# Mutating a minibinder against a DUF4097 domain-containing protein

The target was a DUF4097 domain-containing protein from Cytophagales, or possibly one domain of it. Its site combined an exposed strand, available for backbone pairing, with neighbouring loops rich in tyrosine.

Target sequence: MRSLIGFILITFVTGSLSAQTAVTKSFATTSGQKLLLQFDYPELIKVTTWDKNEVSITGKISINGGENDDAFELAGSTSNGMLTIEGRMKDLKHLPHRYTINHGEEKIVFKTKDDFEKYKREHGGNFNYTSQGVDIDIMLEVKVPRNMETKLEATYGFVEVRDFNGPLAVEATYGGVDVVVQPKTTGELLAETNYGEIYSNLDFKFSGGDLGDFHTQVSAKPGSGPRYRFESKYGNVYLRKPL

Starting binder, 76 residues: MFDFRGYAYNIPLDVAKDIVNGIPGYSLEVVDEDDDHATIDLEHRDEDGELLAAMTVYVPKPNVFGVVLYFMRRLQ

Computed backbone of the complex, before any changes:
């Protein structure tokens, strides 16, 4: 007599480990060219300068545990003396969602809503949080030629600026900016936030401050050299002294 | 592990809700509340109304806007 046992397999994925894809792309530059970087969804973008006549972007991409890594695309184009490099998610709304429960000291990820809802019913609901969405974990490292005038626009992520030599503007939306400021080589520094805070441990004083309506703008001219602008909307700006 | 990053902006819950619900594609619903804490539902939808991300969290009221900033950054 065969017993027909229906398996409802509830797969708990308790994982800090995911598969990931490493990519490297390079974009040749010409003298006097300006750079526009536009990145949506990388949660962390590290930006530095180097001594080569190309922009290098190295990425570590893990989307849905590595299953959908091809969804993140880097593309470059040149027009009117500007190199524009974009990083965007292709067809995000058709990617499968993951369902997460933070339970005690554990993060538990479900691939299906049914398994997620079953777990919630069985465990009674003392969770730190639950969440749903495409599981996106993208980190970029960007190396820019020295003295290239650069603008970086980031959405849904955080920008770290270390050892950047040249004019730079960074605008983060739904994210933040964290920068090490070299006072002697900074001609002008502007920092701005809407619905966030500006934090600084720098030894020099700023002009400006609170403008009302959750808006803060500060400036300084600590030394000589390029202009730097760091802006966040719905996030913070951190201005750090060198180590 | 959930990381608030210590963002307490001293923004009242009703003000935080009004700010978030004024952002295209974002919503905040208070689904339960006591004197010190709220349970909030956060959603991010595209221009067609398709759900991109959601979060439900039990959080101290002073930390609500900090959790919103975390959601906007980490769960997209």
């Amino acid at each position: 007599m065969r017993s027909l046992i229906g398996f409802i397999l509830i797969t708990f994925v308790t994982g800090s480990l995911s598969a990931q894809t490493a990519v490297t792309k390079s974009f040749a530059t010409t003298s006097g060219q300006k750079l526009l970087l536009q990145f949506d969804y990388p949660e962390l973008i590290k930006v530095t300068t180097w001594d080569k006549n190309e922009v290098s972007i190295t990425g570590k991409i893990s989307i849905n545990g590595g299953e959908n890594d091809d969804a993140f695309e880097l593309a470059g184009s040149t027009s009117n003396g500007m190199l524009t490099i974009e990083g965007r998610m292709k067809d995000l709304k058709h990617l499968p969602h993951r369902y997460t429960i933070n339970h005690g000291e554990e993060k538990i990820v479900f691939k299906t809503k049914d398994d997620f809802e079953k777990y919630k019913r069985e465990h009674g609901g003392n969770f730190n949080y639950t969440s749903q969405g495409v599981d996106i974990d993208i980190m970029l490292e960007v190396k820019v030629p020295r003295n290239m005038e650069t603008k970086l626009e980031a959405t849904y992520g955080f920008v770290e600026v270390r050892d950047f030599n040249g004019p730079l503007a960074v605008e983060a939306t739904y994210g933040g900016v964290d920068v090490v400021v070299q006072p002697k080589t900074t001609g002008e520094l502007l920092a701005e936030t809407n619905y966030g805070e500006i934090y600084s441990n720098l030894d020099f004083k700023f002009s400006g401050g609170d403008l009302g309506d959750f808006h803060t703008q500060v400036s300084a001219k600590p030394g000589s050299g390029p202009r730097y602008r760091f802006e966040s909307k719905y996030g913070n700006v951190y201005l750090r002294k060198p180590l | 592990m959930f990381d608030f990053r210590g963002y307490a902006y001293n923004i009242p819950l009703d003000v935080a809700k009004d700010i978030v619900n004024g952002i295209p594609g974002y919503s905040l619903e208070v689904v339960d509340e006591d004197d010190d804490h709220a349970t909030i539902d956060l959603e991010h939808r595209d221009e067609d109304g398709e759900l991109l991300a959601a979060m439900t969290v039990y959080v101290p009221k002073p930390n609500v806007f900090g959790v919103v900033l975390y959601f906007m950054r980490r769960l997209q």

Binder strand 3 lay along target residues Tyr129 to Gln132. The binder's two helices met the target's Tyr174, Tyr195, Phe214 and Tyr234, and its C-terminus reached target Tyr41.

Every structure and binding effect here was computed, and none was measured. Each mutant was made from the best design so far, called the parent. Mutated positions always belong to the binder.

## I19Q, M55L, L69H and L75A

In the parent, Ile19 lay against target Tyr195 and Tyr234, Met55 against Tyr129 and Ser131, and Leu69 against Tyr234. Leu75 only grazed Ser131. Predicted binding after these mutations was weaker, and the parent was kept.

The binder shifted, bringing its Tyr58 against target Asn128. Gln19 hydrogen-bonded to Tyr195 but left Tyr234, while His69 met Tyr234 and Gly235 and bonded to the Tyr195 backbone. Leu55 kept only Tyr129, and Ala75 made no lasting contact. The new hydrogen bonds may not have repaid the loss of hydrophobic cover on the tyrosines, though no mutation was isolated.

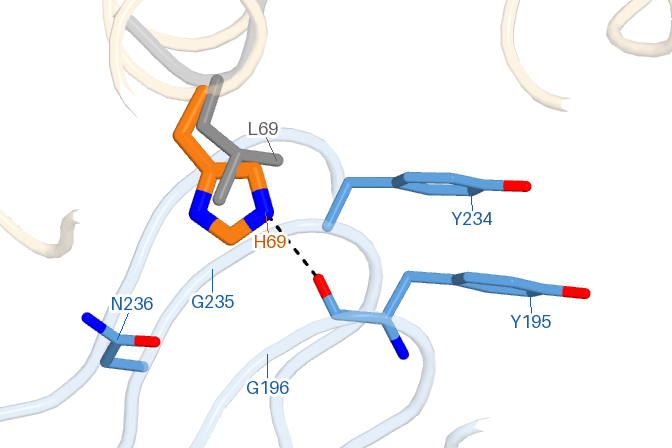
L69H beside target Tyr195, Tyr234 and Gly235, with the old side chain gray, the new one orange and target residues blue. Each close-up shows one of several predicted models, with close polar atoms joined by dashes; the text goes by what most predictions agree on, which may be fewer bonds.

## L52Q, A53D, Y58N and L75Q

All the old residues touched the target lightly: Leu52 at His97 and Gln132 to Val134, Ala53 at Gln132 and Gly133, Tyr58 at Asn128, and Leu75 at Ser131. Introduced into the parent, the mutations produced a large predicted loss in binding and were dropped.

Gln52 met target Lys93 and made a backbone hydrogen bond to His97, and Asn58 paired with the Asn128 backbone. Asp53 remained marginal and Gln75 was free. These contacts did not explain the loss. Possibly the polar replacements destabilized strand 3, whose backbone had to pair with the target.

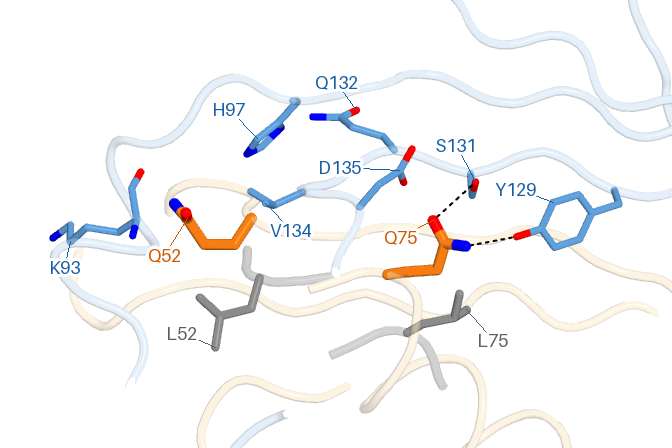
L52Q and L75Q with target Lys93, His97, Ser131 and Gln132.

## Q76M

The C-terminal Gln76 rested on target Tyr41. In the Q76M mutant, the modelled association was about as strong as in the parent, which stayed in place.

Met76 kept Tyr41, added Leu92 and Ile136, and formed a backbone hydrogen bond with Val134. Methionine suited these nonpolar neighbours, but fixing a flexible side chain at a chain end may have cost as much as it returned.

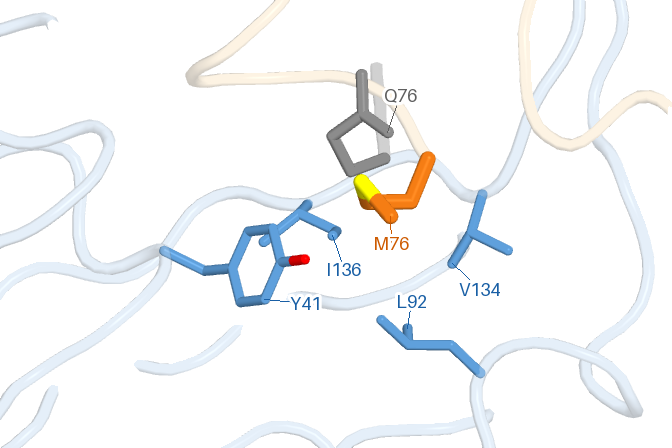
Q76M among target Tyr41, Leu92, Val134 and Ile136, with the parent laid onto the mutant's pose.

## I19F, L51F, L52A and F65M

Ile19 contacted target Tyr195 and Tyr234. Leu51 and Leu52 skimmed the region around His97 and Gln132, and Phe65 brushed Tyr195. The predicted consequence for complex formation was a loss, so none of these mutations was retained.

Phe19 traded Tyr195 for Tyr174, Phe51 settled against His97 and Gln132, Ala52 made a backbone hydrogen bond to His97, and Met65 reached Tyr234. Both replacements of Ile19 had now given up one of its tyrosines, suggesting that isoleucine fitted this spot well, although other mutations accompanied each.

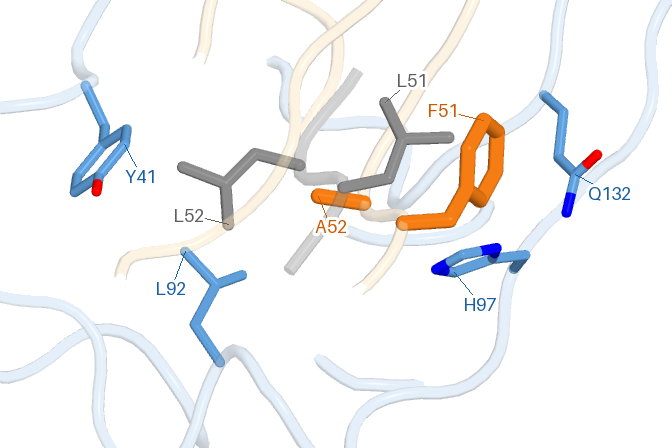
L52A and L51F near target His97 and Gln132.

## I23V, Y26F, Y58V and M72L

Ile23 and Met72 both leaned on target Tyr174, while Tyr26 grazed Tyr156 and Tyr58 grazed Asn128. Binding after these mutations was predicted to be weaker, and the parent stood.

The shorter Val23 hardly reached Tyr174. Leu72 kept that ring and added Tyr156, Phe26 remained peripheral, and Val58 lay against Asn128 and paired with its backbone. Thinner packing at position 23 was a plausible cost, but it could not be separated from the rest.

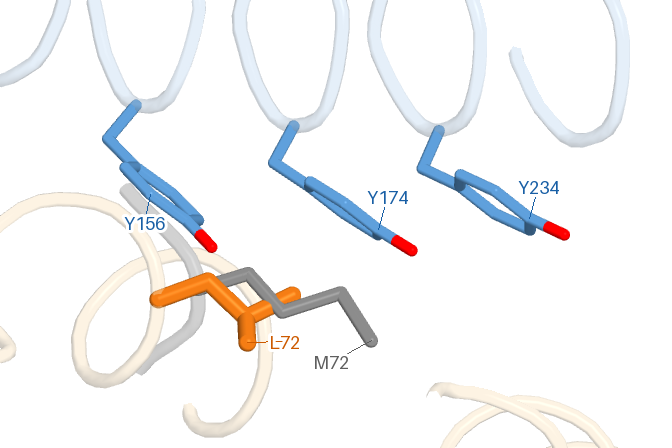
M72L with target Tyr156, Tyr174 and Tyr234.

## I11L

Ile11, in a binder loop, had no persistent contact with the target. Introduced into the parent, I11L produced essentially no change in predicted binding and was not kept.

Leu11 reached target Phe214, which binder Val15 already touched. Rearranging the same hydrophobic bulk probably buried little extra surface.

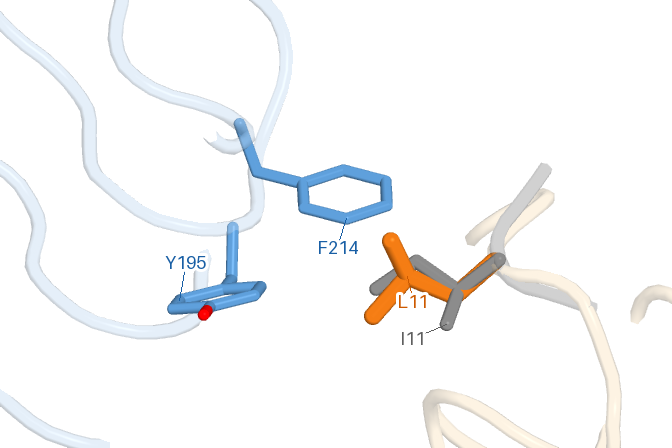
I11L near target Tyr195 and Phe214, with the parent superposed on the mutant's pose.

## H44M, L52M, A54N and L69W

His44 was off the interface and Leu52 at its margin. Ala54 paired with the backbone of target Gln132, and Leu69 lay on Tyr234. In this mutant, the computed association was weaker than in the parent, which was retained.

Met44 stayed clear of the target, and Met52 engaged Lys93 and His97. Asn54 kept the strand pairing and added a hydrogen bond to the Gln132 backbone. Trp69 spanned Tyr174 and Tyr234 and bonded to the latter's backbone, while binder Arg73 reached Glu43. The richer contacts did not account for the result. Crowding by tryptophan, or asparagine's poor fit to strands, may have contributed.

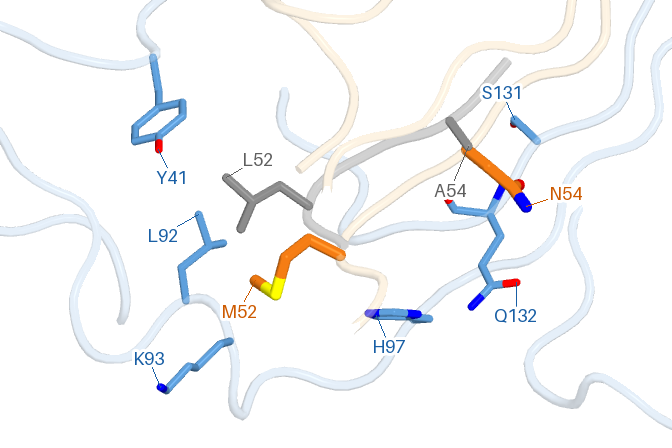
L52M and A54N with target Lys93, His97, Ser131 and Gln132.

## Y26F, E47D, M72E and Q76R

Tyr26 brushed target Tyr156, Glu47 had no regular partner, Met72 covered Tyr174, and Gln76 touched Tyr41. The predicted effect on complex formation was a large loss, and the mutations were discarded.

The binder moved, with Phe26 meeting Tyr174 and its Leu52 meeting Lys93. Asp47 remained free, and both Glu72 and Arg76 lost hold of the target. Glutamate was a poor chemical match for an aromatic face, and disengaging both C-terminal positions probably mattered, though neither was isolated.

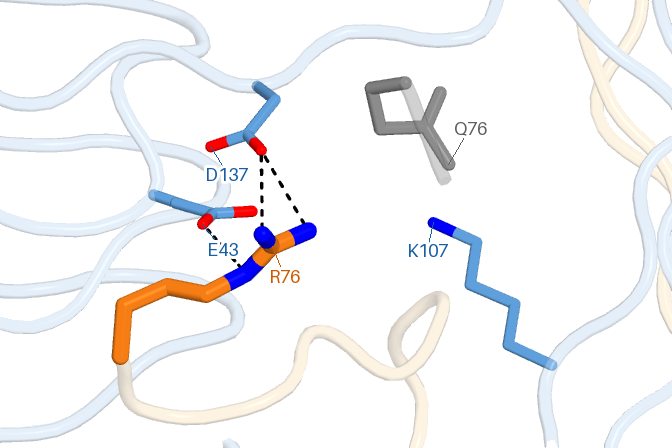
Q76R near target Glu43, Lys107 and Asp137, with the parent laid onto the mutant's pose.

## L75D

Leu75 made only glancing contact with target Ser131. Predicted binding after L75D was about the same, leaving the parent unchanged.

Asp75 found no partner, the binder shifted, and its Gln76 left target Tyr41. Position 75 therefore seemed to contribute little, which made it an unlikely main cause of the earlier predicted losses involving L75A and L75Q.

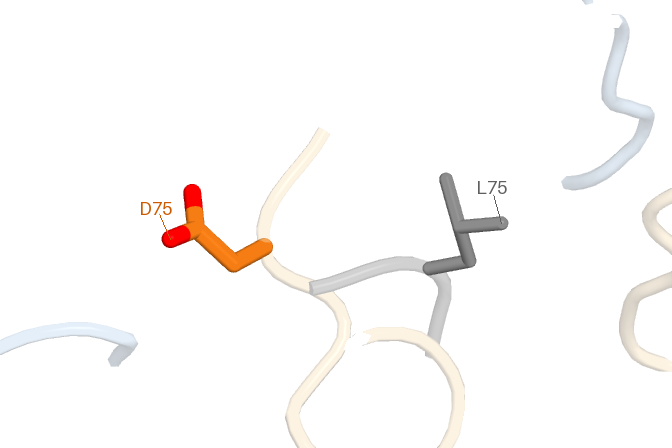
L75D, with the parent superposed on the mutant's pose and no target residue near enough to draw.

## Q76H

Gln76 had target Tyr41 as its partner. Introduced into the parent, Q76H produced a gain in predicted binding, and this mutant became the new parent.

His76 touched both Tyr41 and Tyr156, and binder Leu51 closed onto Gln132. As the only mutation, Q76H could be credited with the gain. A flat, rigid imidazole probably suited the tyrosine rings better than flexible glutamine or methionine had.

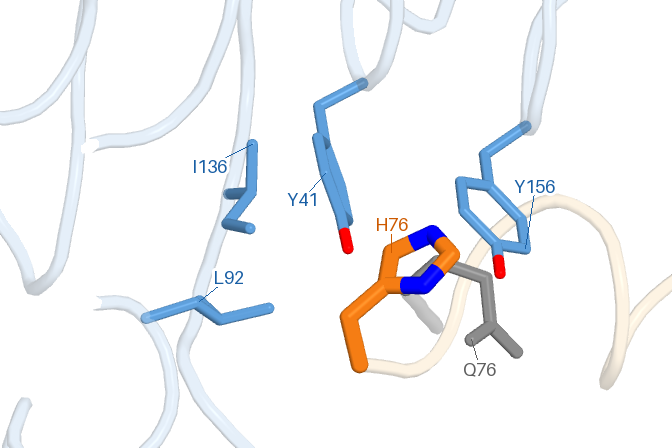
Q76H among target Tyr41, Leu92, Ile136 and Tyr156.

## F4M, Y26D, L51H and R73G

In the new parent, Phe4 was off the interface, Tyr26 lay against target Tyr174, Leu51 against Gln132, and Arg73 against Gly157 and Gly175. In this mutant, the predicted association was far weaker than in the parent, which was kept.

The complex could not be modelled reliably, so no new contacts could be assigned. Glycine may have loosened helix 2 as well as removing a contacting side chain, and Y26D put a charge where a ring had met Tyr174. Either was a possible cause.

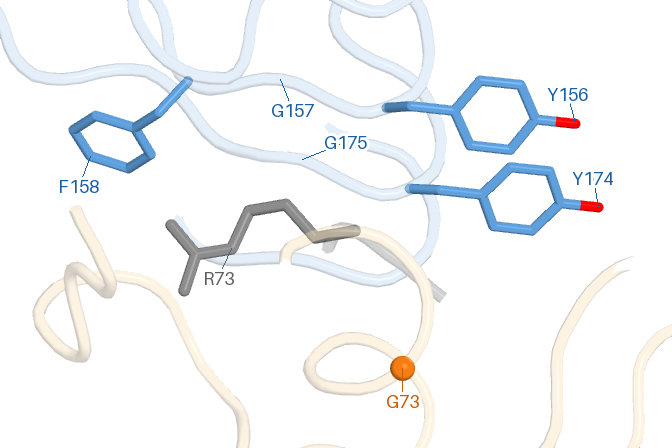
R73G near target Gly157, Phe158, Tyr174 and Gly175, with the mutant laid onto the parent's pose.

## F2P, Y9R, Y58R and L75I

Phe2 had no lasting contact in this parent. Tyr9 lay against target Glu197 and hydrogen-bonded to Asn236, Tyr58 paired with the Asn128 backbone, and Leu75 grazed Ser131. The predicted consequence for complex formation was a gain, and all four mutations were carried forward.

Arg9 formed a salt bridge with Glu197, hydrogen-bonded to Thr216 and lay along Phe214. Arg58 kept the backbone pairing and added packing with Asn128, while Pro2 was free and Ile75 marginal. Binder Tyr7 gained a backbone hydrogen bond to target Tyr199, and Leu51 left Gln132. Y9R was the likeliest contributor, offering a complementary charge on a long aliphatic stem, but it was not tested alone.

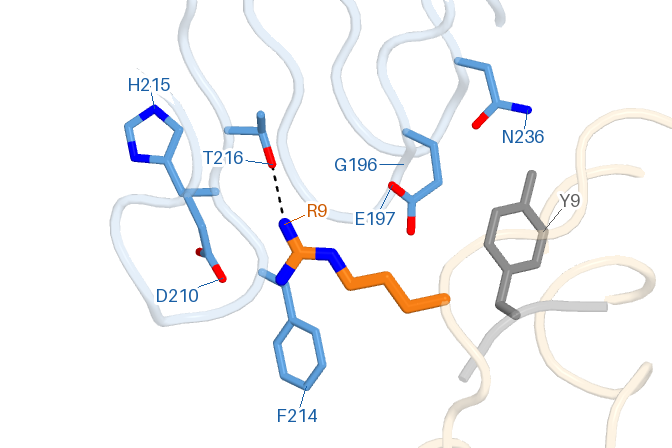
Y9R with target Glu197, Phe214, Thr216 and Asn236.

## R5S, N10E, T39V and V67A

Arg5 just reached target Tyr238, while Asn10, Thr39 and Val67 had no regular target contacts. Computed binding after these mutations was stronger, and the mutant became the parent.

None of the new side chains engaged the target. Binder Arg73 gained target Phe158, and Tyr7 lost its bond to Tyr199. The contacts offered little explanation. An indirect effect was possible, since valine favors strands and alanine favors helices, matching positions 39 and 67.

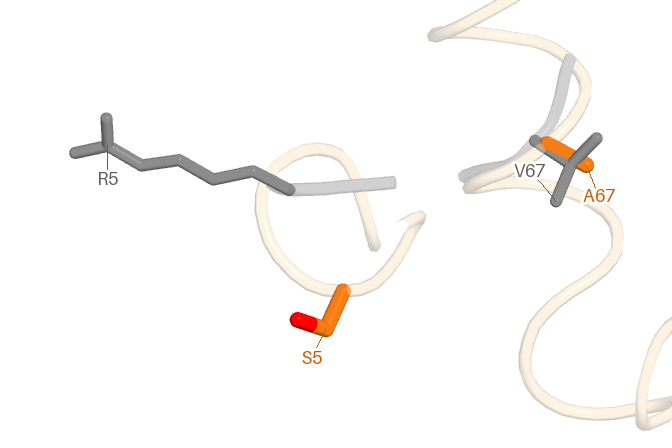
R5S and V67A, with the parent laid onto the mutant's pose and no target residue within drawing range.

## P2D, F65Y, R73I and H76M

Pro2 now rested on target Tyr129 and Phe65 on Tyr195. Arg73 lay across Phe158, Tyr174 and Gly175, and His76 touched Tyr41, Ile136 and Tyr156. Introduced into the parent, these mutations produced a large loss in predicted binding and were rejected.

Asp2 left Tyr129, as did binder Met1, and Arg58 lost its packing with Asn128. Tyr65 kept Tyr195. Ile73 moved from Tyr174 and Gly175 toward Glu43, Tyr156 and Gly157, while binder Ile23 met Tyr174. Met76 kept histidine's partners and added Leu92 and a backbone bond to Val134. Undoing the favorable histidine probably contributed despite those contacts, as may placing a nonpolar residue beside Glu43.

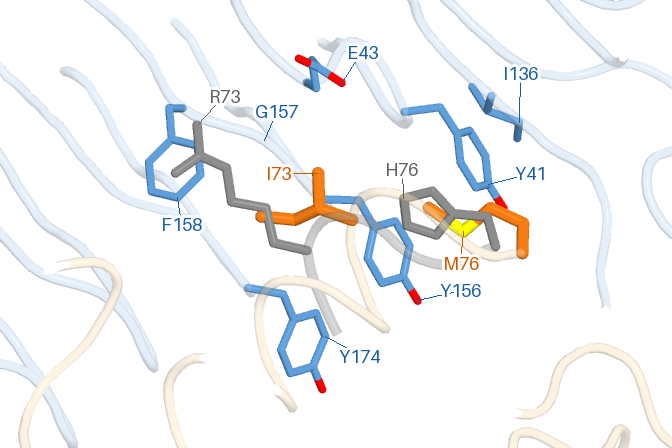
H76M and R73I with target Tyr41, Glu43, Ile136, Tyr156, Phe158 and Tyr174.

## P2V

Pro2 sat against target Tyr129. In the P2V mutant, the modelled association was about as strong as in the parent, and proline was kept.

Val2 made no lasting contact. That this cost nothing apparent suggested that the proline contact was dispensable.

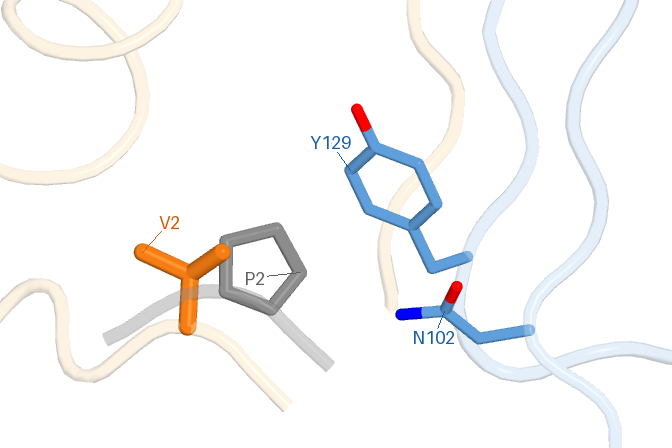
P2V near target Asn102 and Tyr129.

## The final design

The best design came from the R5S, N10E, T39V and V67A mutant and also carried F2P, Y9R, Y58R, L75I and Q76H. It was predicted to bind far better than the start, with a confidently modelled interface.

Final sequence: MPDFSGYAREIPLDVAKDIVNGIPGYSLEVVDEDDDHAVIDLEHRDEDGELLAAMTVRVPKPNVFGAVLYFMRRIH

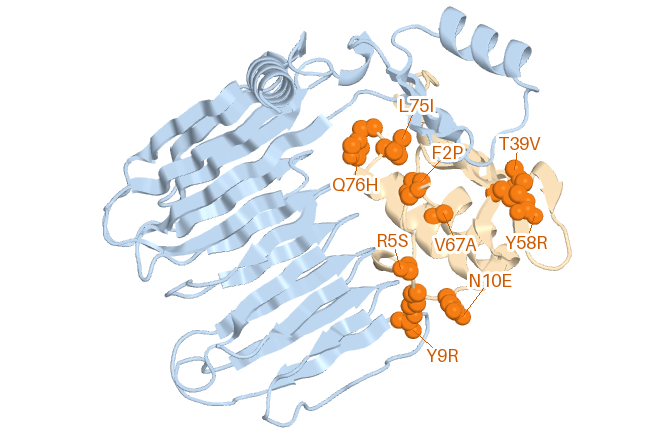
The final complex, with the target pale blue, the binder pale orange and side chains that differ from the start as orange spheres.

## What the target wants

The predictions favored a binder strand pairing through positions 54, 56 and 58 with target Gln132, Thr130 and Asn128, with nonpolar Met55 and Val57 against Tyr129. They also favored hydrophobic cover for the target's aromatic loops: Ile11, Val15 and Ile19 at Phe214, Ile19 and Phe65 at Tyr195, Ile23 and Leu69 at Tyr234, and Tyr26 and Met72 at Tyr174.

The best-supported single choice was histidine at 76, beside target Tyr41 and Tyr156. Evidence from combined mutations favored arginine at 9, opposite Glu197, and keeping Arg73 over Phe158 and Tyr174. In the final model, binder Asp46 and Asp48 also formed salt bridges with target Lys93, and Arg74 with Glu43.

The predictions argued against acidic residues facing Tyr174, replacing Ile19, Leu69 or Arg73, and making strand 3 much more polar, though these warnings all came from grouped mutations. Positions 2, 11 and 75 tolerated the single substitutions tried. Extra contacts alone were a poor guide to predicted binding.